# Side-chain swaps in a minibinder against probable cyclase FGR4

The target was the probable cyclase FGR4 from Gibberella zeae.

Target sequence: MAVSPEAAAIIQRKKAQYCRFADSNQWDRFDSIMLPSATFLFHNPDGSVITKGDIEYSWSSTKDWVAFFENEFKTMQTIHILGPAEMGQIAPDEIKAIWAVTYHAGTKEHQGGVHGTGGGHYHETWKKVGDDWFMESLRMERLYWKLLSV

Starting binder sequence: MSDLERIVDKLSVFMSPDDLEEALEELEALKEGGLDDEEIIVRVMKKIFGSDADEFIPAAKEMLEEYRREREQ

The two are predicted to dock like this:
């Protein structure tokens, strides 16, 4: 039925933290947001899994997801901006959330360099653990990625 | 630094340290094989960026043209 105000507040706070921790390279803090067994899938507009080299953007643990993105973000500065969540209770201990996101990425230096922007929808499930909520799964439907010259 | 190395360096913001090392190694191998610069950069972008390579290739080609024009000045 309706998501409780308490659950919604926790999930909204943690998704905002997801963005800030990624943007500030605080990868050790994602355990406060996600279950260790969380799963991740990032796919292109046509539904195919996003790849980088031989690596598919699909992970079956938070540890593996963090290790990949921590390494990718070593050289990169981002800002992720979320829209309001759509939330629905799908079981007493499980909530589905959908977020629009747009983000910008570039060098950590403020002058020159290459700039990219992308966006899409995060489709998430969140699991109740005691009085708290943790992300159980994340499917990123990436609608676009665009490189901009500066 | 060669034009191709400048391009890889410029795009390295979107590369992990391992990707950057791999990009530079591939660039050198393809130069040794005698491919022209445009084909080299296309192959490097595909190797490194996978499904996103099509977004990077036009930018890399534009940089190559820009650097060639700089030498003519």
């Amino acid at each position: 039925m309706a998501v409780s105000p308490e659950a919604a507040a926790i999930i909204q706070r943690k998704k905002a933290q997801y963005c800030r921790f990624a943007d500030s390279n605080q990868w050790d803090r994602f355990d406060s947001i996600m279950l260790p067994s969380a799963t991740f899938l990032f796919h292109n507009p046509d539904g195919s899994v996003i790849t980088k080299g031989d690596i598919e953007y699909s992970w079956s643990s938070t540890k593996d997801w963090v290790a990949f993105f921590e390494n990718e973000f070593k050289t990169m500065q981002t800002i992720h901006i979320l829209g309001p969540a759509e939330m629905g209770q799908i079981a007493p201990d499980e909530i589905k959330a959908i977020w629009a996101v747009t983000y910008h990425a570039g060098t950590k230096e403020h002058q020159g360099g290459v700039h990219g922007t992308g966006g899409g929808h995060y489709h998430e499930t969140w699991k109740k653990v005691g009085d708290d909520w943790f992300m159980e799964s994340l499917r990123m439907e990436r609608l676009y990625w665009k490189l901009l010259s500066v | 630094m060669s034009d191709l190395e400048r391009i890889v360096d410029k795009l390295s913001v979107f590369m992990s340290p391992d990707d950057l090392e791999e990009a530079l190694e591939e660039l050198e191998a393809l130069k040794e094989g005698g491919l022209d610069d445009e084909e080299i950069i296309v192959r490097v972008m595909k190797k490194i960026f996978g499904s996103d390579a099509d977004e990077f290739i036009p930018a890399a080609k534009e940089m190559l043209e820009e650097y060639r024009r700089e030498r003519e000045q």

All structures and outcomes were computed rather than measured, and may not reflect real binding.

## Round 1: Ser16Thr/Ala59Leu

In the starting binder, the first baseline, loop residue Ser16 lay against target Asn71, and Ala59 in helix 4 against target Leu147. Introducing Ser16Thr/Ala59Leu probably lowered predicted binding, and the pair was dropped. Thr16 added target Glu72, while Leu59 met target Val114 instead of Leu147. Binder Val13, Phe14 and Pro17 lost contacts, suggesting a disturbance around that loop.

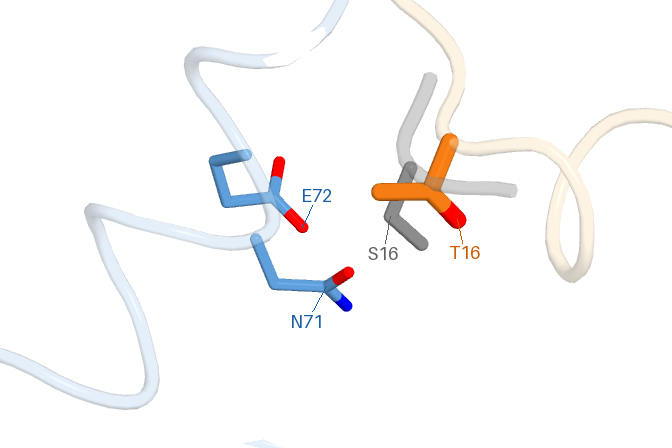
Ser16Thr beside target Asn71 and Glu72, with the old side chain gray, the new one orange and target residues blue. Only one of the repeated predictions is pictured each time, with dashes for its possible hydrogen bonds; the text follows the consensus of the predictions, so the two can differ.

## Round 2: Asp19Arg/Glu62Gln

Binder Asp19 in helix 2 formed a salt bridge with target Lys52, close to the like-charged target Glu72. Glu62 in helix 4 grazed target Ser149. Placed in the baseline, the swaps shifted predicted binding unfavorably and were discarded. Arg19 paired with target Asp54 instead, and Gln62 met target Val150. Losing the Lys52 pairing may have outweighed these gains, although neither swap was tested alone.

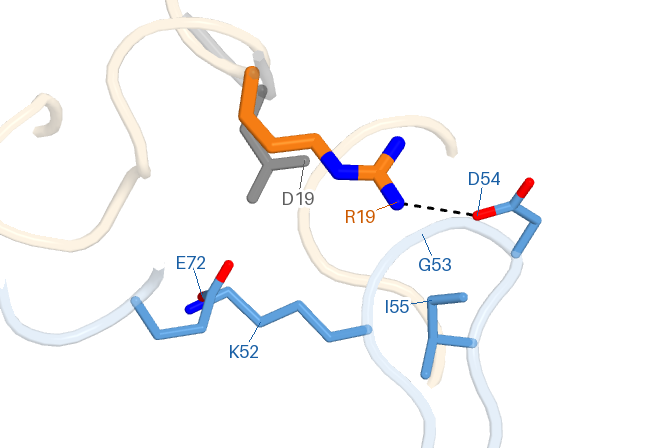
Asp19Arg with target Lys52, Gly53, Asp54, Ile55 and Glu72.

## Round 3: Ser16Thr/Asp19Glu/Met63Ile

Binder Ser16 touched target Asn71, Asp19 paired with target Lys52, and Met63 in helix 4 brushed target Val114. Against the baseline, the triple swap was computed to be about equivalent and was not kept. Thr16 again reached target Glu72, Glu19 preserved the salt bridge, and Ile63 stayed peripheral. Contacts lost by binder Pro17 and Glu55 may have offset any gain.

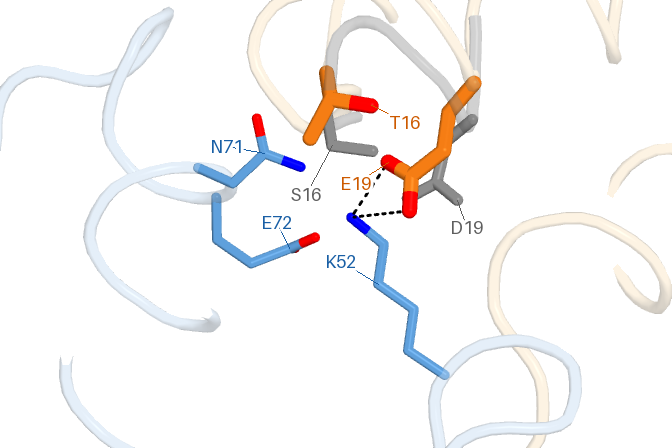
Asp19Glu and Ser16Thr with target Lys52, Asn71 and Glu72.

## Round 4: Ser16Thr/Pro17Glu/Glu55Val

Binder Ser16 touched target Asn71, and Pro17 in helix 2 touched target Lys74. Glu55 in helix 4 lay along target Trp145, Lys146 and Leu147, with a salt bridge to the lysine and a hydrogen bond to the leucine backbone. Predicted affinity improved, and this design became the baseline.

Thr16 added target Glu72, Glu17 made no lasting contact, and Val55 rested on target Trp145 and Leu147. Valine suited these nonpolar neighbors chemically, but the round could not assign the gain to any one swap.

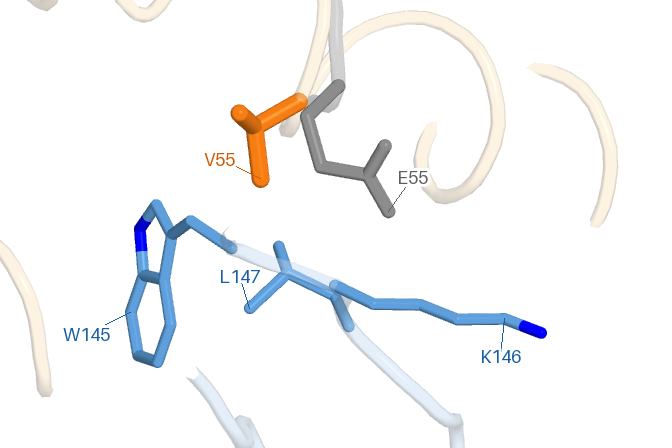
Glu55Val with target Trp145, Lys146 and Leu147.

## Round 5: Val55Ala

Binder Val55, resting on target Trp145 and Leu147, was trimmed to alanine. For predicted binding the swap was roughly neutral, and valine stayed. Ala55 touched only Trp145, against which binder Asp52 and Phe56 now also settled, perhaps compensating for the smaller side chain.

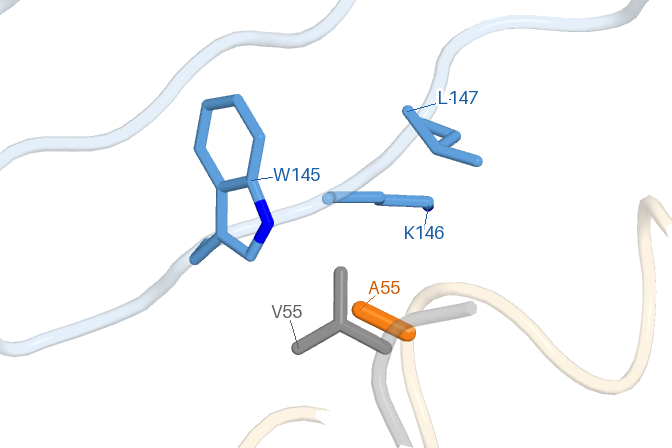
Val55Ala with target Trp145, Lys146 and Leu147.

## Round 6: Ala59Leu

In this baseline, binder Ala59 only just reached target Leu147. Introducing leucine was predicted to raise binding slightly, and the swap was carried forward. Leu59 spanned target Val114, Leu147, Leu148 and Ser149, while binder Lys10 gained a hydrogen bond to Ser149. The larger nonpolar side chain probably covered these strands better. In round 1 it had engaged only Val114, so its value seemed to depend on the surrounding sequence.

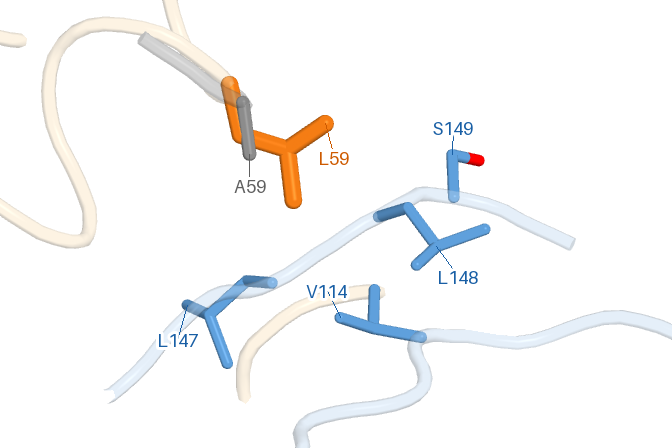
Ala59Leu with target Val114, Leu147, Leu148 and Ser149.

## Round 7: Val55Glu

Binder Val55, still against target Trp145 and Leu147, was returned to glutamate. The swap left predicted binding about where it was and was not adopted. Glu55 regained the salt bridge with target Lys146 but gave up Leu147, possibly an even trade. This tolerance suggested that valine alone did not explain round 4.

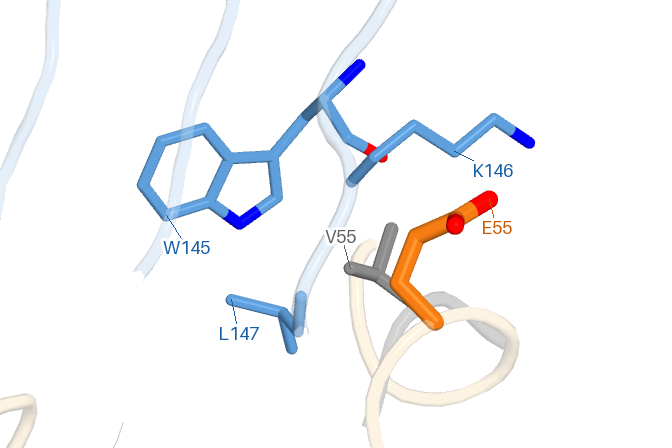
Val55Glu with target Trp145, Lys146 and Leu147.

## Round 8: Phe14Asn

Binder loop residue Phe14 sat among target Met76, Ala105, Val114, Trp145 and Leu147, its backbone hydrogen-bonded to target Lys52. Compared with the baseline, Phe14Asn was predicted to bind far worse and was rejected. The binder shifted, and Asn14 hydrogen-bonded to target Thr107 and the backbone of target Gly112. A small polar amide apparently could not replace the ring that anchored the binder in this hydrophobic pocket.

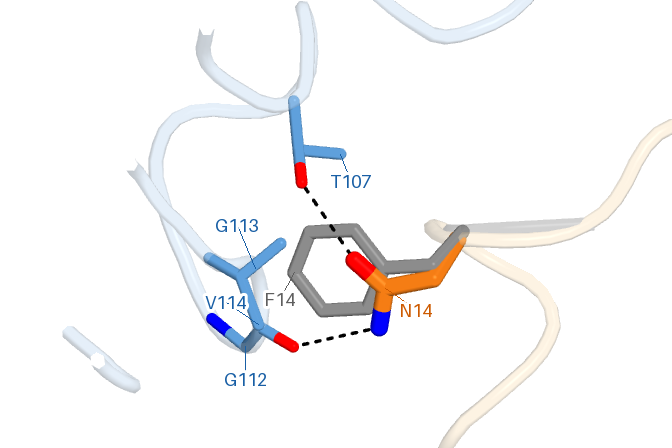
Phe14Asn with target Thr107, Gly112, Gly113 and Val114, the old binder overlaid on the new pose.

## Round 9: Lys10Ser/Thr16His

Binder Lys10 in helix 1 lay across target Gly113 and Val114 and hydrogen-bonded to target Ser149. Thr16 touched target Asn71 and Glu72. Predicted affinity fell far below the baseline, which was retained.

Ser10 scarcely reached Val114. His16 met target Phe68 and hydrogen-bonded to Asn71 and Glu72, but binder Asp19 lost its salt bridge to target Lys52. Either the shortened residue 10 or the bulkier residue 16 could have been responsible.

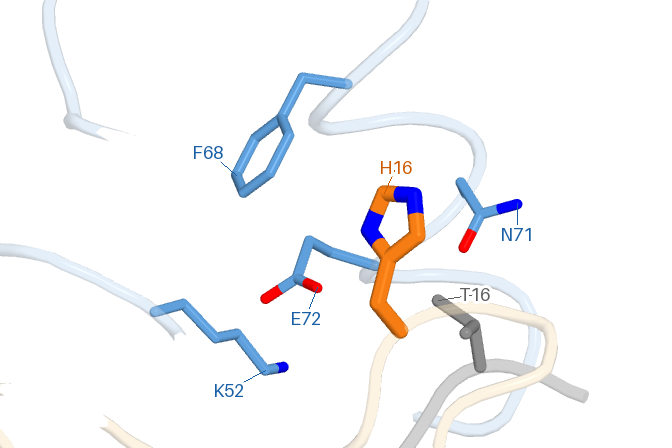
Thr16His with target Lys52, Phe68, Asn71 and Glu72.

## Round 10: Ile7Val

Binder Ile7 in helix 1 had no persistent contact with the target. As far as modelled binding went, Ile7Val was essentially neutral, and it was not kept. Val7 also stayed off the interface, which probably explained why removing one carbon mattered little.

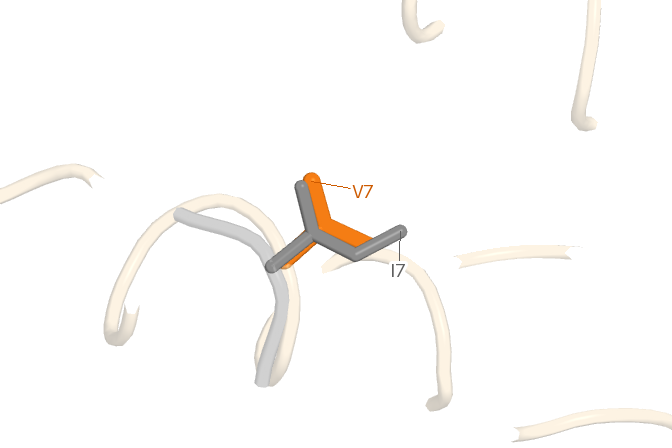
Ile7Val, with no target residue near enough to draw.

## Round 11: Ser12Asn

Binder Ser12 in helix 1 made only glancing contact with target Thr75. Introducing asparagine slightly lowered predicted binding, so serine remained. Asn12 was just as peripheral, while binder Leu59 lost target Leu148 and Ser149. The local contacts did not explain the decline.

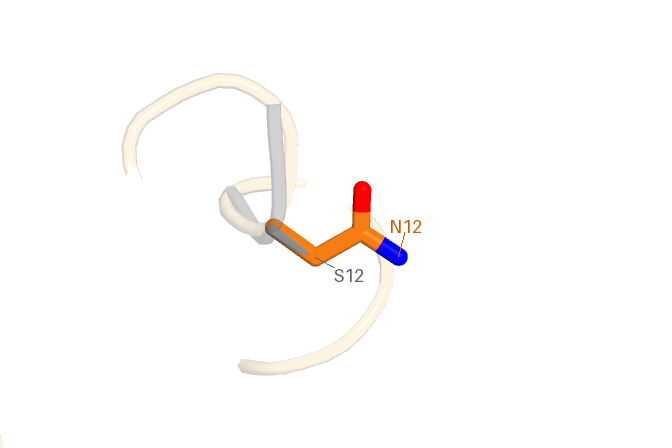
Ser12Asn, with no target residue within drawing range.

## Round 12: Phe14Val/Gly50Leu/Ser51Asn

Binder Phe14 filled the hydrophobic pocket. In another binder loop, Gly50 skimmed target Thr51 and Gly53, and Ser51 hydrogen-bonded with target Thr51. Together the swaps shifted predicted binding sharply downward and were discarded.

The binder could no longer be placed reliably, so new contacts could not be read. Loss of the ring was a plausible cause given round 8, although replacing a flexible glycine and its hydrogen-bonding neighbor may also have contributed.

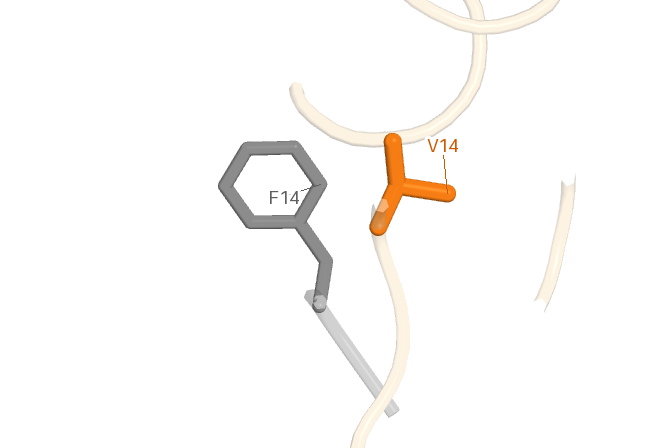
Phe14Val, the old binder overlaid on the new pose, with no target residue near enough to draw.

## Round 13: Lys10Asn

Binder Lys10, which contacted target Gly113, Val114 and Ser149, was swapped alone. Relative to the baseline, Lys10Asn was computed to be worse and was dropped. Asn10 only brushed Val114, and binder Leu59 lost Ser149. As with serine in round 9, the shorter side chain seemed to lack the reach of lysine.

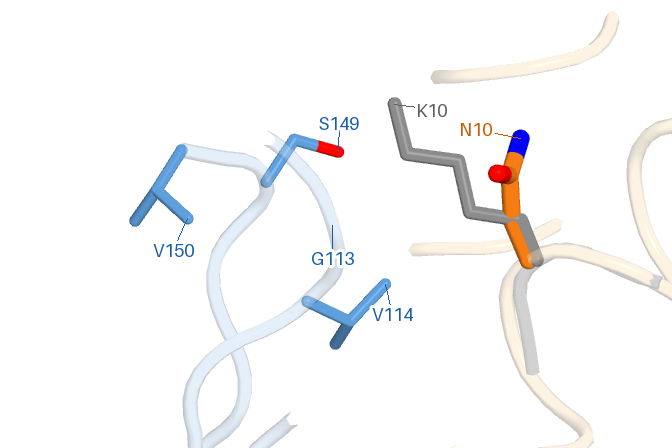
Lys10Asn with target Gly113, Val114, Ser149 and Val150.

## Round 14: Lys10Pro/Asp19Glu

Binder Lys10 lay over target Gly113 and Val114, and Asp19 paired with target Lys52. Expected affinity was greatly diminished by the two swaps, and the baseline stood. Glu19 kept the salt bridge, but Pro10 hardly met Val114, and binder Leu11, Val55 and Leu59 lost hydrophobic contacts. Proline, which lacks the backbone amide hydrogen used within a helix, was the likelier cause, since Glu19 had been part of a neutral variant in round 3.

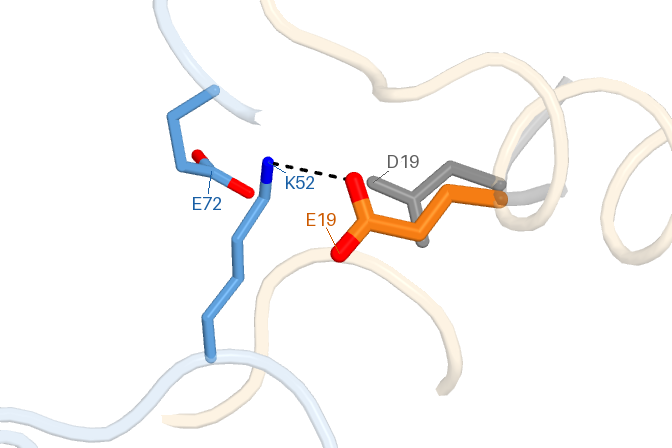
Asp19Glu with target Lys52 and Glu72.

## Round 15: Phe56Tyr/Glu66Arg

In binder helix 4, Phe56 leaned on target Leu147, and Glu66 had no stable target contact. For predicted binding the pair was beneficial, and it entered the baseline.

Tyr56 kept Leu147 and added a hydrogen bond to target Trp145, while Arg66 grazed target Ser149. Binder Lys10 lost its contacts with target Val114 and Ser149. Adding a hydroxyl while preserving the ring offered the most direct explanation, but the charge reversal at position 66 could also have helped.

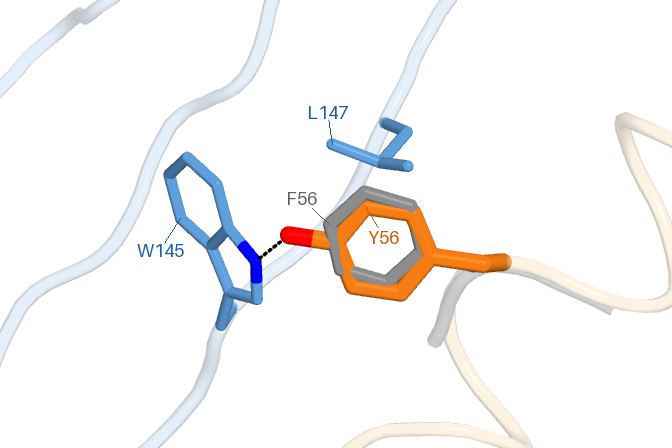
Phe56Tyr with target Trp145 and Leu147.

## Round 16: Thr16Pro/Arg66Gln

Binder Thr16 sat against target Asn71 and Glu72, and Arg66 lightly touched target Ser149. Introducing both swaps was predicted to leave binding about intact, and neither was adopted. Pro16 held the same partners, while Gln66 made no lasting contact. Position 16 thus seemed not to need a hydroxyl, nor position 66 a positive charge, unless opposing effects cancelled.

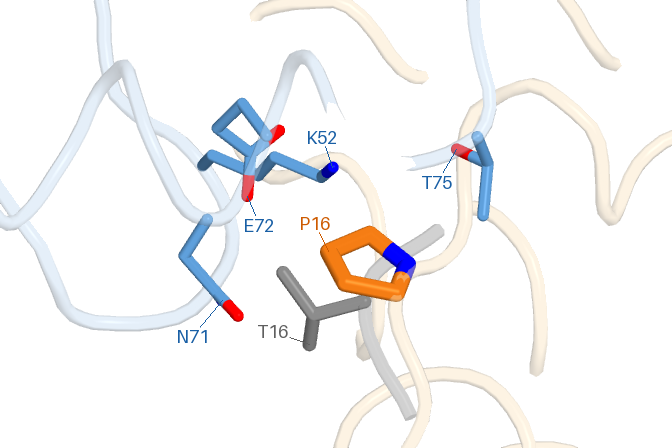
Thr16Pro with target Lys52, Asn71, Glu72 and Thr75.

## Round 17: Thr16Ser

Binder Thr16, against target Asn71 and Glu72, was returned to serine. The swap shifted predicted binding slightly for the worse, and threonine stayed. Ser16 only skirted target Lys52, Asn71 and Glu72, suggesting that the threonine methyl group supplied a little useful packing.

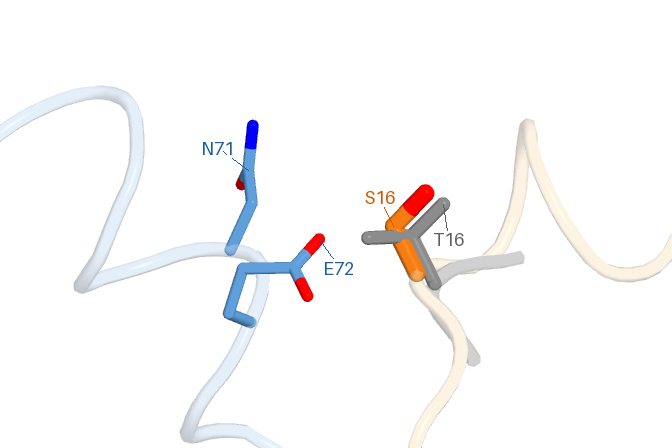
Thr16Ser with target Asn71 and Glu72.

## Final design and what the predictions favored

The best design was the baseline from round 15, carrying Ser16Thr/Pro17Glu/Glu55Val/Phe56Tyr/Ala59Leu/Glu66Arg. It was predicted to bind far better than the starting binder, with a confidently modelled interface.

Final binder sequence: MSDLERIVDKLSVFMTEDDLEEALEELEALKEGGLDDEEIIVRVMKKIFGSDADVYIPLAKEMLERYRREREQ

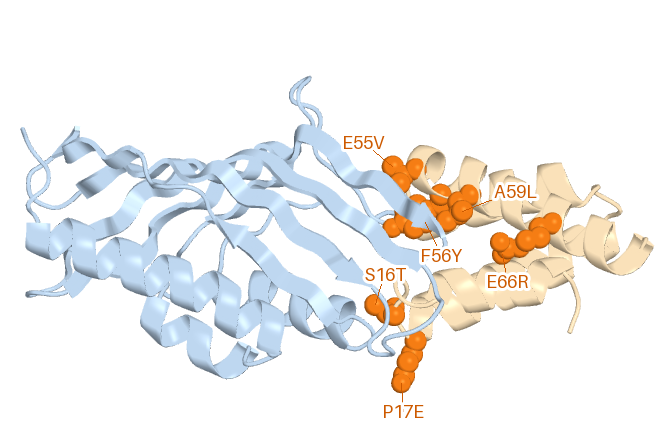
The final complex, with the target pale blue, the binder pale orange and side chains that differ from the start as orange spheres.

Above all, the predictions favored keeping phenylalanine at binder position 14, in the pocket formed by target Met76, Ala105, Val114, Trp145 and Leu147. Binder Leu11 and Val13, never varied, extended this nonpolar surface. Leucine at 59 helped slightly when it spanned the target strands, and tyrosine at 56 probably helped by combining packing on target Leu147 with a hydrogen bond to target Trp145.

Around this core, the favored binders had lysine at 10, although the final contacts did not show why, and a compact threonine or proline at 16 against target Asn71 and Glu72. They also kept an acidic residue at 19 facing target Lys52. Hydrogen bonds from binder Ile48 and Ser51 to target Gly53 and Thr51, and a salt bridge from binder Asp52 to target Arg142, were present but never tested singly. Binder position 55 accepted valine, alanine or glutamate.

The predictions argued against small or polar replacements for binder Phe14, short residues or proline at 10 and, mildly, asparagine at 12 or serine at 16. Histidine at 16 and arginine at 19 were suspect, though tried only alongside other swaps. In these models, new polar contacts did not rescue designs that gave up the hydrophobic anchor or the pairing with target Lys52.